# Mutating a minibinder against a DNA methyltransferase, step by step

The target is methylated-DNA--[protein]-cysteine S-methyltransferase from Planctomycetota bacterium.

Target sequence: MDLDQFCLRHRLGPAKEVELARNRVQLSQLPEYLAGRRTVFDLPLDLTGTPFQRRCWQALLQIPFGETCTYAQLACALGMAPGAARAVGQANGANPVPVIVPCHRVVASVGLGGYAGGLDLKRRLLELEGVSPHTL

Starting binder sequence: PRIPAWFLRQIPRLLDRVESGEISPRRLARLLAAAADGRRRPGSRLVVEVAREALRRLRRRPRGRSPRSRELARYLAAMARDPEGVDALFRDV

The predicted pose of the binder on its target:
């Protein structure tokens, strides 16, 4: 998957406050990640959202490259009941900076769950990170 | 088929919240049981694994003998001993 196609599918548009960070991602960090040479993004993020959305996105940032968790496990890490998994999924869908904030690393207990960029892209990202679809 | 390492690393932060009173011992034990399998099924071996790991970490904490920590330890020990009884342990009435 090339960088231009990736940006189109995800509509990686800037908040004004992160325009410099976006340029850095497009020029070096995101190509390095897509080539399998980078596992951590080093750039400032100013994520706009509700307090709940921001808590969810901050928790996503703690999931390492090559690891996954379920929506219920993410809800539990936030101190919420397993029924909150749907709300966590909705917050993941509202993620303004996919891949950099790694919502693709959160899966359903059976299968991939959802992904704003489509499940084919989610699968490719997980495979890039060494996560086999058969182990999900 | 295993509990993600990332999730196990969240346990200390959850234990902080029990110690502060933000989350009750029963509520955290119930959340851990439900999250262990991801499918919310009783009797999962993953429930035993999470319960044992959480109990190990709890017992190493400075406040591991507090009343709230002792209550949590009782739930975690029950979960590890009888994972198939977890639904009965947390049944709402």
């Amino acid at each position: 998957m090339d960088l231009d196609q990736f940006c189109l599918r995800h509509r990686l548009g800037p908040a004004k406050e992160v325009e410099l960070a976006r340029n850095r991602v497009q020029l070096s960090q995101l190509p390095e990640y897509l080539a399998g040479r980078r596992t951590v993004f080093d750039l400032p993020l100013d994520l706009t959202g509700t307090p709940f959305q921001r808590r969810c996105w901050q928790a996503l940032l703690q999931i390492p490259f090559g690891e996954t968790c379920t929506y219920a496990q993410l809800a539990c890490a936030l101190g919420m009941a397993p029924g909150a998994a749907r709300a966590v999924g909705q917050a993941n869908g509202a993620n303004p900076v996919p891949v950099i904030v790694p919502c693709h690393r959160v899966v359903a207990s059976v299968g991939l769950g959802g992904y704003a960029g489509g499940l084919d892209l989610k699968r490719r990202l997980l495979e890039l990170e060494g996560v086999s679809p058969h182990t999900l | 088929p295993r509990i993600p390492a990332w999730f196990l690393r969240q346990i200390p932060r959850l234990l902080d919240r029990v110690e502060s009173g933000e989350i009750s011992p029963r509520r955290l034990a119930r959340l851990l049981a439900a999250a262990a399998d991801g499918r919310r099924r009783p009797g999962s071996r993953l429930v035993v694994e999470v319960a044992r790991e959480a109990l190990r970490r709890l017992r190493r904490r400075p406040r591991g003998r507090s009343p709230r920590s002792r209550e949590l330890a009782r739930y975690l020990a029950a979960m590890a001993r009888d994972p198939e009884g977890v639904d009965a342990l947390f049944r709402d009435v």

Every structure and outcome described here is a model's prediction, and none comes from an experiment.

## Step 1: alanine 35 to isoleucine

Binder Ala35, in helix 2, rests against target Gln73 and Cys76, and its backbone hydrogen-bonds to Gln73. The isoleucine variant is predicted to bind much less strongly. It has no reliable pose, probably because a branched side chain cannot fit where a methyl group sits. The starting design stays.

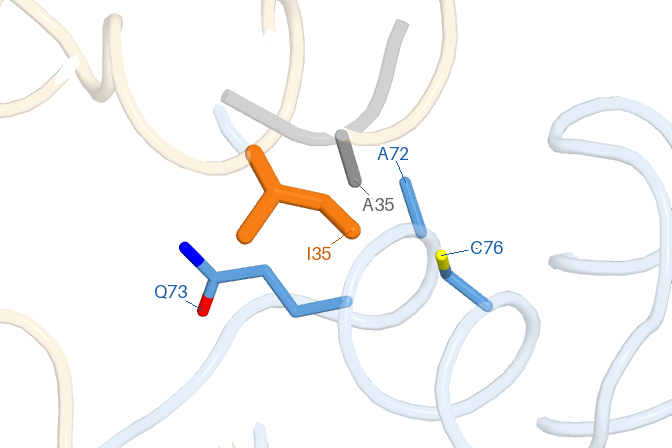
Alanine 35 to isoleucine, with the old side chain gray, the new one orange, and target Ala72, Gln73 and Cys76 blue. Only one of the repeated predictions is pictured each time, with dashes for its possible hydrogen bonds; the text counts only contacts that most of the models share.

## Step 2: alanine 77 to glutamate

Binder Ala77, in helix 4, has no stable contact with the target. With glutamate here, predicted affinity stays about level with the best design so far. The glutamate also finds no partner, which may explain this, although binder Leu14 loses touch with target Cys76. The mutation is not kept.

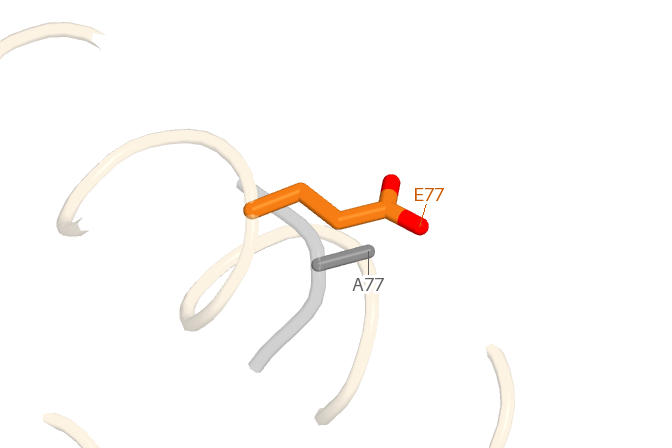
Alanine 77 to glutamate, with no target residue near enough to show.

## Step 3: proline 4 to arginine, arginine 9 to alanine, alanine 34 to leucine, alanine 36 to asparagine

Binder Pro4, in a loop, touches target Cys69 and Gln73, and Arg9 in helix 1 forms a salt bridge with target Glu67. Binder Ala34 in helix 2 meets target Pro82, while loop residue Ala36 has no regular partner. Predicted binding deteriorates sharply after these mutations, and they are dropped. No dependable pose emerges. Losing the salt bridge may contribute, but the effects cannot be separated.

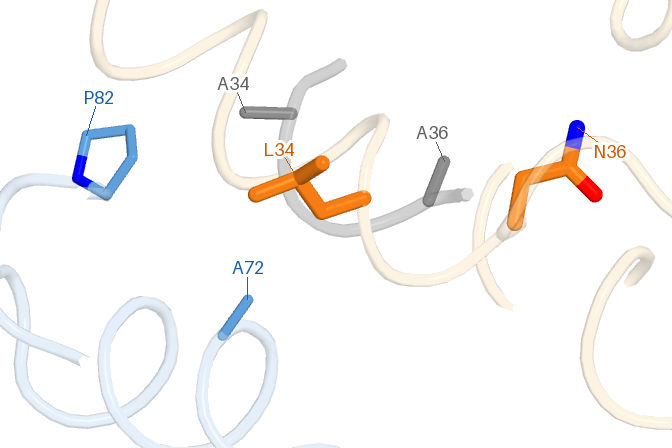
Alanine 34 to leucine and alanine 36 to asparagine, near target Ala72 and Pro82.

## Step 4: tryptophan 6 to phenylalanine, arginine 17 to proline, leucine 31 to isoleucine, alanine 35 to leucine

Binder Trp6, in helix 1, nestles among target Ile63, Pro64, Cys69, Leu74 and Ala77. It hydrogen-bonds to the backbone of target Gln62, and through its own backbone to target Glu67. Binder Arg17 bonds to the backbone of target Leu78, Leu31 covers target Cys76 and Gly79 through Pro82, and Ala35 adjoins target Gln73 and Cys76.

The result is a much looser predicted binder than the best design so far, and it is discarded. Its placement is uncertain. Phenylalanine lacks tryptophan's hydrogen-bond donor, proline disrupts helices and leucine may crowd position 35, so several causes are plausible.

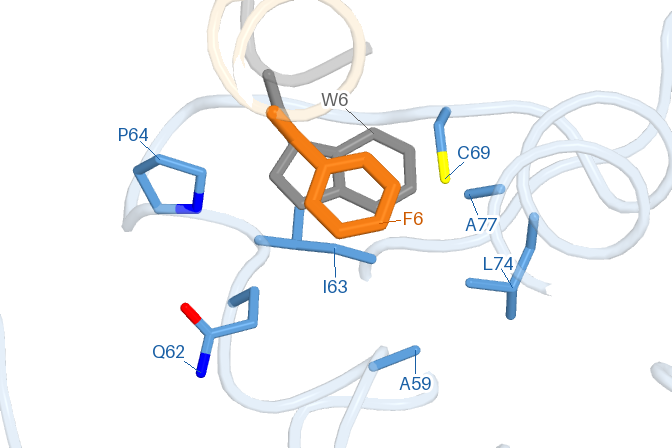
Tryptophan 6 to phenylalanine, among target Gln62, Ile63, Pro64, Cys69, Leu74 and Ala77.

## Step 5: arginine 40 to tyrosine

Binder Arg40 lies in a loop without a lasting target contact. Tyrosine here produces looser predicted binding than the best design so far. The variant cannot be placed reliably, and the contacts at this stage do not explain why. Arg40 stays.

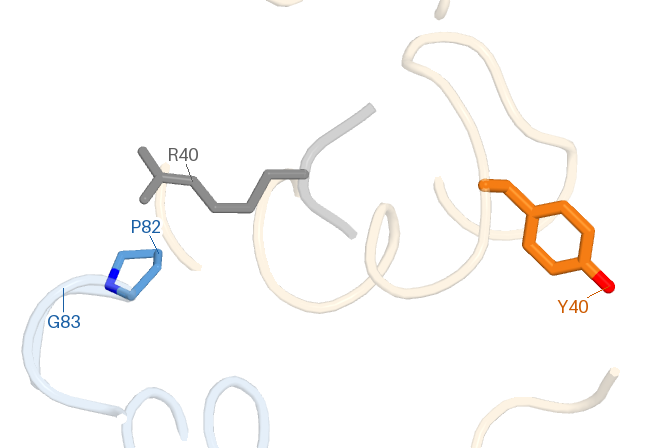
Arginine 40 to tyrosine, laid onto the earlier pose near target Pro82 and Gly83.

## Step 6: arginine 30 to tyrosine

Binder Arg30, in helix 2, does not consistently reach the target. With tyrosine, the binder is predicted to outperform the best design so far, and the mutation is carried forward. Tyr30 lies against target Pro82, which binder Leu31 no longer touches. Aromatic rings stack well on proline, a likely source of the gain.

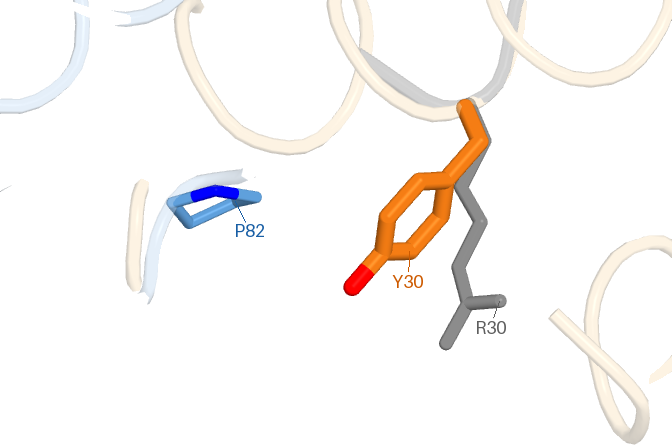
Arginine 30 to tyrosine, beside target Pro82.

## Step 7: arginine 27 to leucine

Binder Arg27, in helix 2, grazes target Gly79, Met80 and Ala81. The leucine variant is expected to bind much less strongly and is set aside. It lacks a trustworthy pose. Such light contact hardly explains the loss, though this target loop may prefer a long polar neighbor.

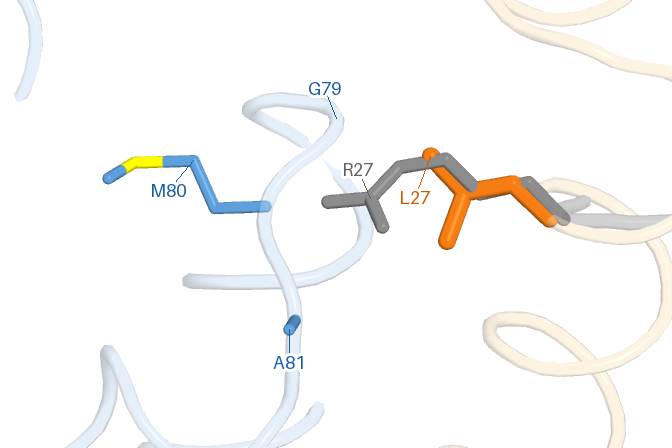
Arginine 27 to leucine, near target Gly79, Met80 and Ala81.

## Step 8: isoleucine 3 to leucine

Binder Ile3, in the opening loop, has no stable target contact. Following the change to leucine, computed affinity increases over the best design so far, so Leu3 joins Tyr30. It only brushes target Gln73. Moving the side chain's branch point may ease the fit, but the evidence is thin.

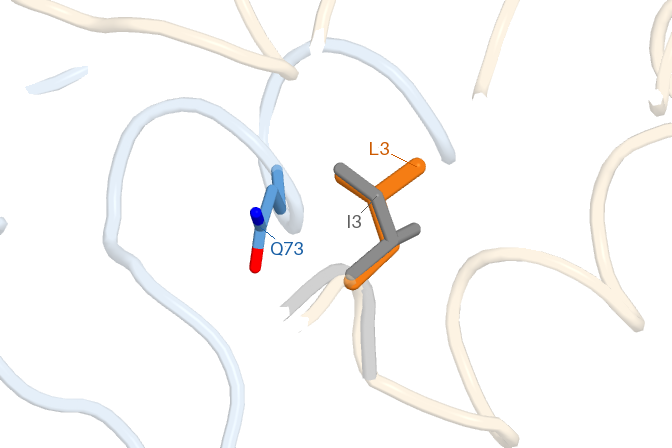
Isoleucine 3 to leucine, beside target Gln73.

## Step 9: glutamine 10 to serine, arginine 17 to leucine, leucine 31 to lysine, alanine 35 to isoleucine

In binder helix 1, Gln10 touches target Ala77 and Arg17 bonds to target Leu78. In helix 2, Leu31 lies along target Gly79 through Ala81, and Ala35 against target Gln73 and Cys76. Modelled binding deteriorates greatly, leaving no clear pose, and the set is rejected. Ile35 already does comparable harm alone and could suffice here.

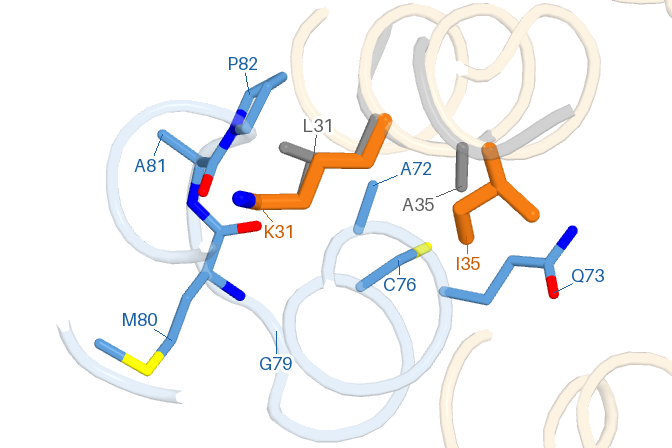
Leucine 31 to lysine and alanine 35 to isoleucine, laid onto the earlier pose by target Gln73, Cys76 and Gly79 through Pro82.

## Step 10: arginine 17 to leucine

Binder Arg17 donates a hydrogen bond to the backbone of target Leu78. With leucine evaluated alone, the result is a far looser predicted binder, so arginine stays. Leu17 holds no target contact. Binder Arg13 gains a bond to the backbone of target Ala77, and binder Ile23 meets target Gly79, but these apparently cannot replace the lost bond.

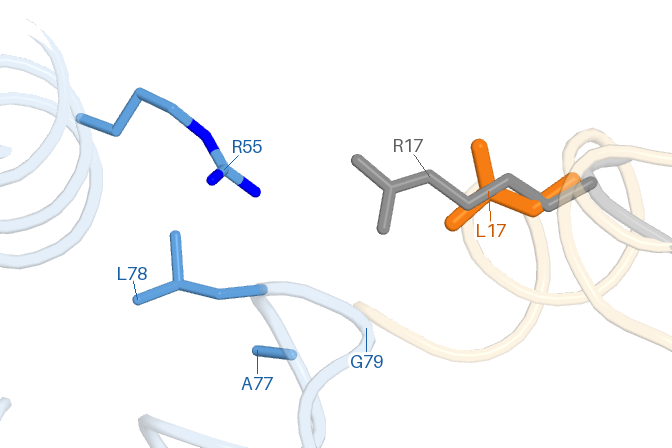
Arginine 17 to leucine, near target Arg55, Ala77, Leu78 and Gly79.

## Step 11: arginine 17 to tyrosine

The same binder arginine reaches target Leu78 at the end of a target helix. Tyrosine in its place produces much looser predicted binding and is not kept. Tyr17 finds no steady partner. Exposed carbonyls at a helix end suit a positive hydrogen-bond donor, which may be why neither replacement serves.

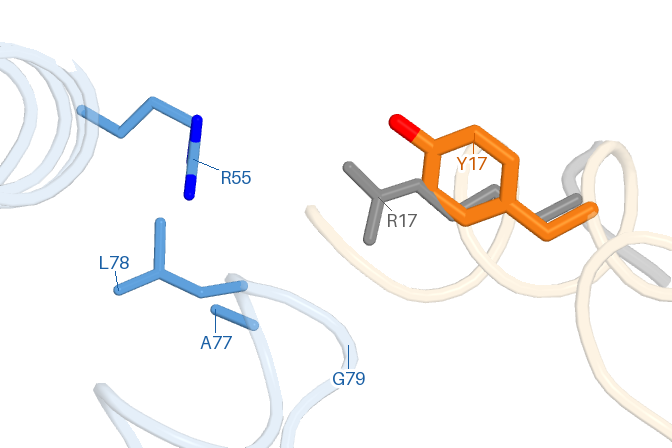
Arginine 17 to tyrosine, near target Arg55, Ala77, Leu78 and Gly79.

## Step 12: leucine 14 to tyrosine, leucine 31 to threonine, alanine 34 to leucine, arginine 40 to valine

Binder Leu14, in helix 1, touches target Cys76 and Ala77. Binder Leu31 and Ala34 together line target Gly79 through Pro82, while binder Arg40 has no fixed partner. The variant is predicted to underperform the best design so far by a wide margin and is dropped. Its pose is unresolved. Disturbed hydrophobic packing is plausible, though no single mutation can be blamed.

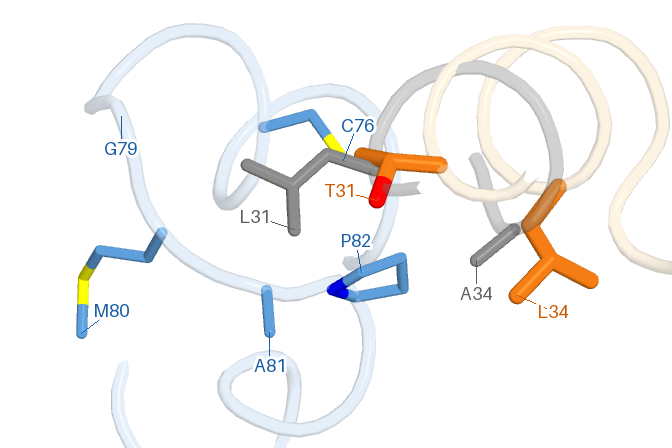
Leucine 31 to threonine and alanine 34 to leucine, by target Cys76 and Gly79 through Pro82.

## Step 13: arginine 27 to glutamine

Binder Arg27 skims the target loop from Gly79 to Ala81. The glutamine variant is predicted to bind less strongly, so arginine remains. Gln27 makes no lasting contact. The loss is smaller than with leucine, suggesting that polarity helps while arginine's reach or charge adds something more.

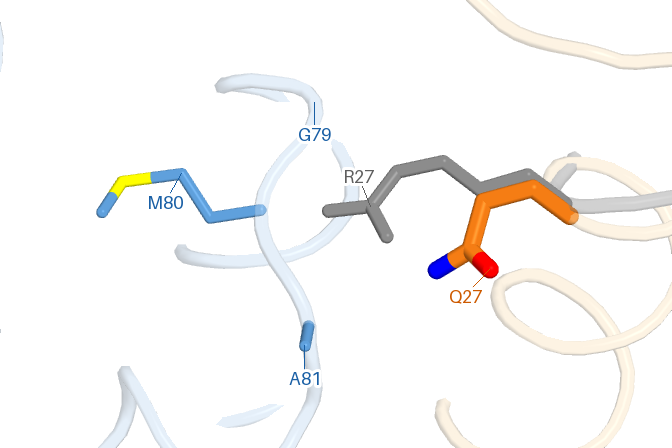
Arginine 27 to glutamine, near target Gly79, Met80 and Ala81.

## Step 14: alanine 35 to glycine

Binder Ala35 fits against target Gln73 and Cys76. With glycine, computed affinity decreases relative to the best design so far, and alanine is retained. Gly35 keeps the backbone bond to Gln73 but loses the packing, and binder Leu14 leaves Cys76. The methyl group probably both fills a small space and steadies the helix.

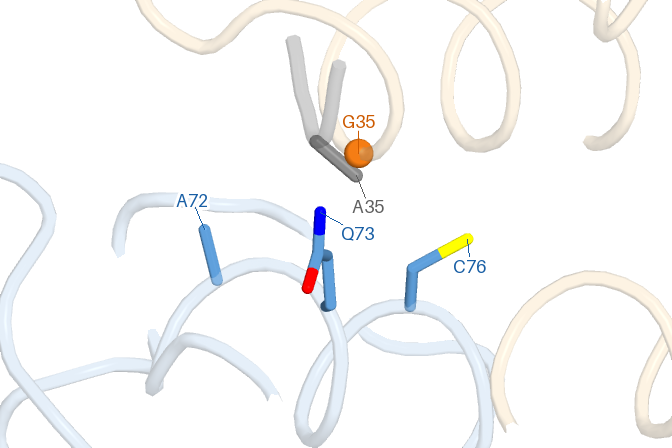
Alanine 35 to glycine, beside target Ala72, Gln73 and Cys76.

## Step 15: leucine 14 to phenylalanine, arginine 27 to proline, leucine 31 to isoleucine, alanine 35 to valine

Binder Leu14 and Ala35 face the target helix bearing Gln73, Cys76 and Ala77, while binder Arg27 and Leu31 face target Gly79 through Ala81. Predicted binding deteriorates steeply, and nothing is kept. No convincing pose remains. Proline within helix 2 and branching at position 35 are possible causes, neither isolated here.

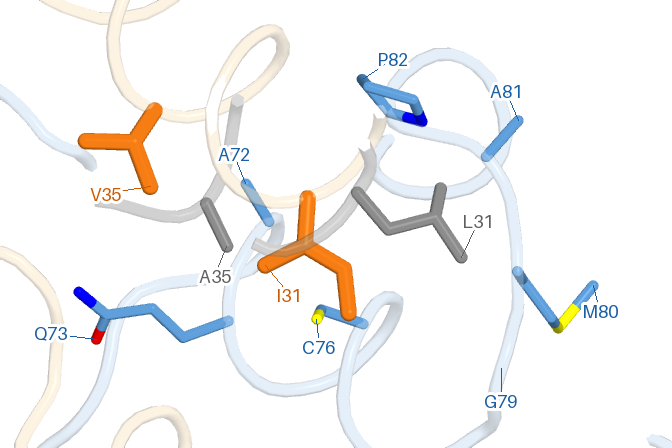
Leucine 31 to isoleucine and alanine 35 to valine, laid onto the earlier pose by target Gln73, Cys76 and Gly79 through Pro82.

## Step 16: arginine 27 to leucine, with Leu3 present

Binder Arg27 still lightly touches target Gly79 through Ala81. Evaluated in this newer background, leucine again gives a much looser predicted binder with no reliable pose. The repeat supports a preference for arginine, which stays.

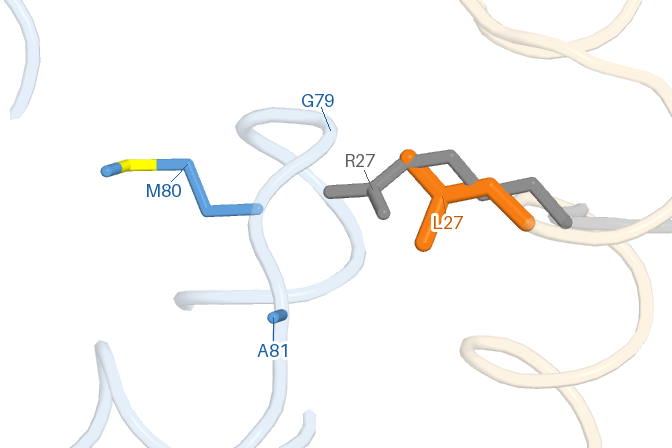
Arginine 27 to leucine, alongside target Gly79, Met80 and Ala81.

## Step 17: phenylalanine 7 to histidine

Binder Phe7, in helix 1, presses against target Gln73 and Cys76. Histidine produces looser predicted binding than the best design so far and is not adopted. His7 touches the same residues, and binder Arg17 and Arg27 gain bonds to the target backbone at Ala77 and Gly79, respectively. The larger, more hydrophobic ring seems to matter more than those bonds.

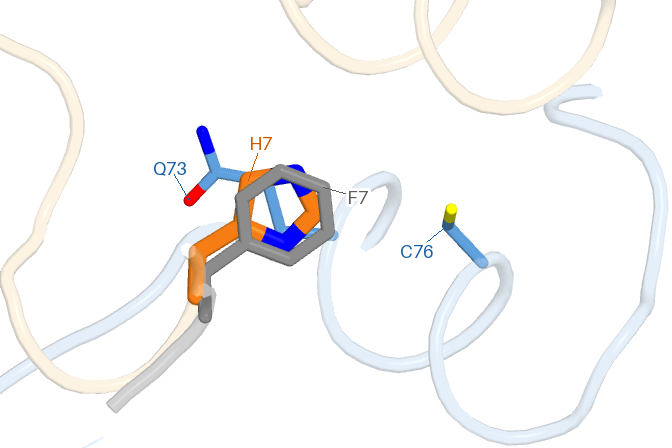
Phenylalanine 7 to histidine, against target Gln73 and Cys76.

## Step 18: leucine 31 to methionine

Binder Leu31 lies along target Gly79, Met80 and Ala81. With methionine, the binder is predicted to outperform the best design so far, and the mutation is kept. Met31 retains Gly79 and Met80 and trades Ala81 for target Cys76. Its flexible, unbranched chain probably fits better where the target helix turns into a loop.

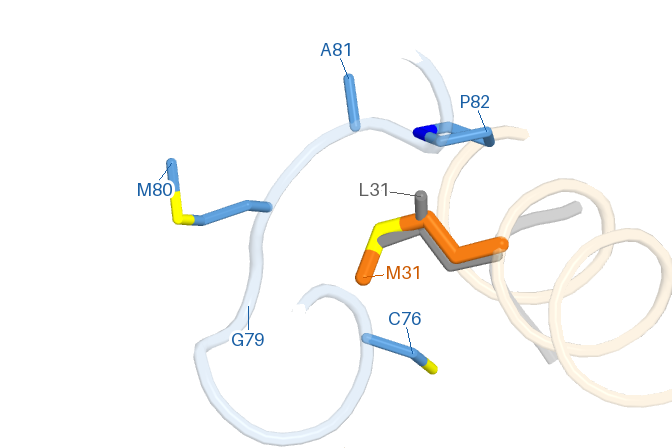
Leucine 31 to methionine, by target Cys76 and Gly79 through Pro82.

## Step 19: glycine 43 to arginine, valine 47 to isoleucine, alanine 77 to glutamate, valine 93 to leucine

Binder Gly43 and Val47 in helix 3, Ala77 in helix 4 and the terminal Val93 all lack stable target contacts. The combined variant is predicted to bind more strongly, and all four mutations are kept. None of the new residues engages the target, but binder Asp37 now touches and hydrogen-bonds to target Thr70, and its backbone bonds to target Gln73. An indirect adjustment of the fold is plausible. Glu77 alone makes little difference in step 2, and no single mutation can be credited.

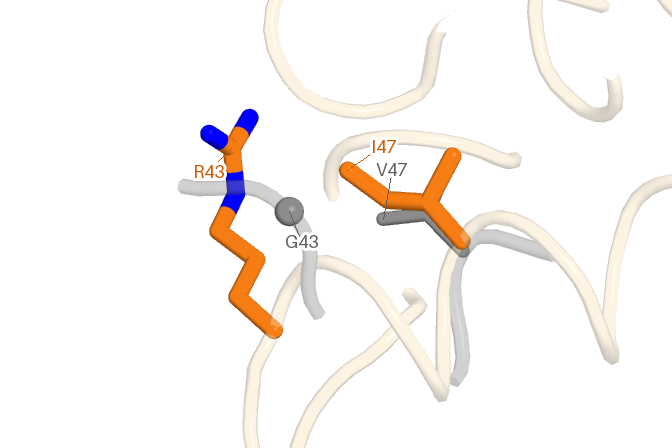
Glycine 43 to arginine and valine 47 to isoleucine, with the old binder laid onto the new pose and no target residue near enough to show.

## The final design

The best design overall carries Leu3, Tyr30, Met31, Arg43, Ile47, Glu77 and Leu93. It is predicted to bind far better than the start, and its interface is modelled with confidence.

Final sequence: PRLPAWFLRQIPRLLDRVESGEISPRRLAYMLAAAADGRRRPRSRLIVEVAREALRRLRRRPRGRSPRSRELARYLEAMARDPEGVDALFRDL

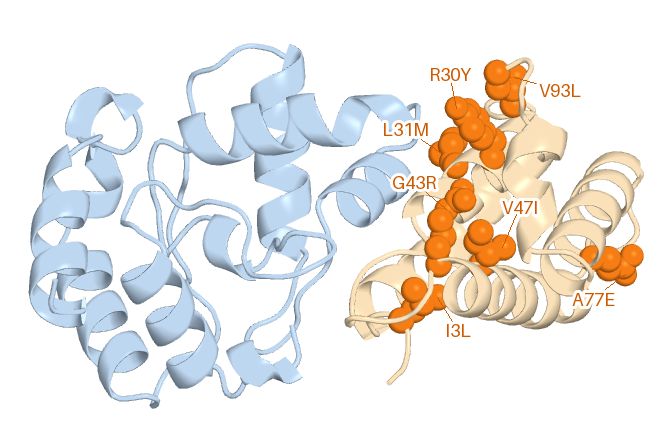
The final complex, with the target pale blue, the binder pale orange and side chains that differ from the start as orange spheres.

## What this target wants from a binder

The predictions favor hydrophobic cover for the target helix around Gln73, Cys76 and Ala77 and its flanking loops. Binder Trp6 appears to anchor this patch, supported by Pro4, Gln10, Leu14 and the Arg9 salt bridge to target Glu67, though none of these is mutated alone. Single mutations favor phenylalanine over histidine at binder position 7, methionine at 31, tyrosine at 30 against target Pro82, and leucine at 3. Position 35 suits alanine, with isoleucine apparently too large and glycine too small.

Around this patch, the predictions favor polar side chains. In the final complex, binder Asp37 bonds to target Thr70 and Gln73, and binder Arg40 to the backbone of target Leu136. Arginine is also preferred at binder positions 17 and 27, although neither is among the final design's steady contacts. The changes to avoid, by these predictions, are hydrophobic or aromatic replacements for those arginines, added bulk at position 35, and several simultaneous mutations on the contact face.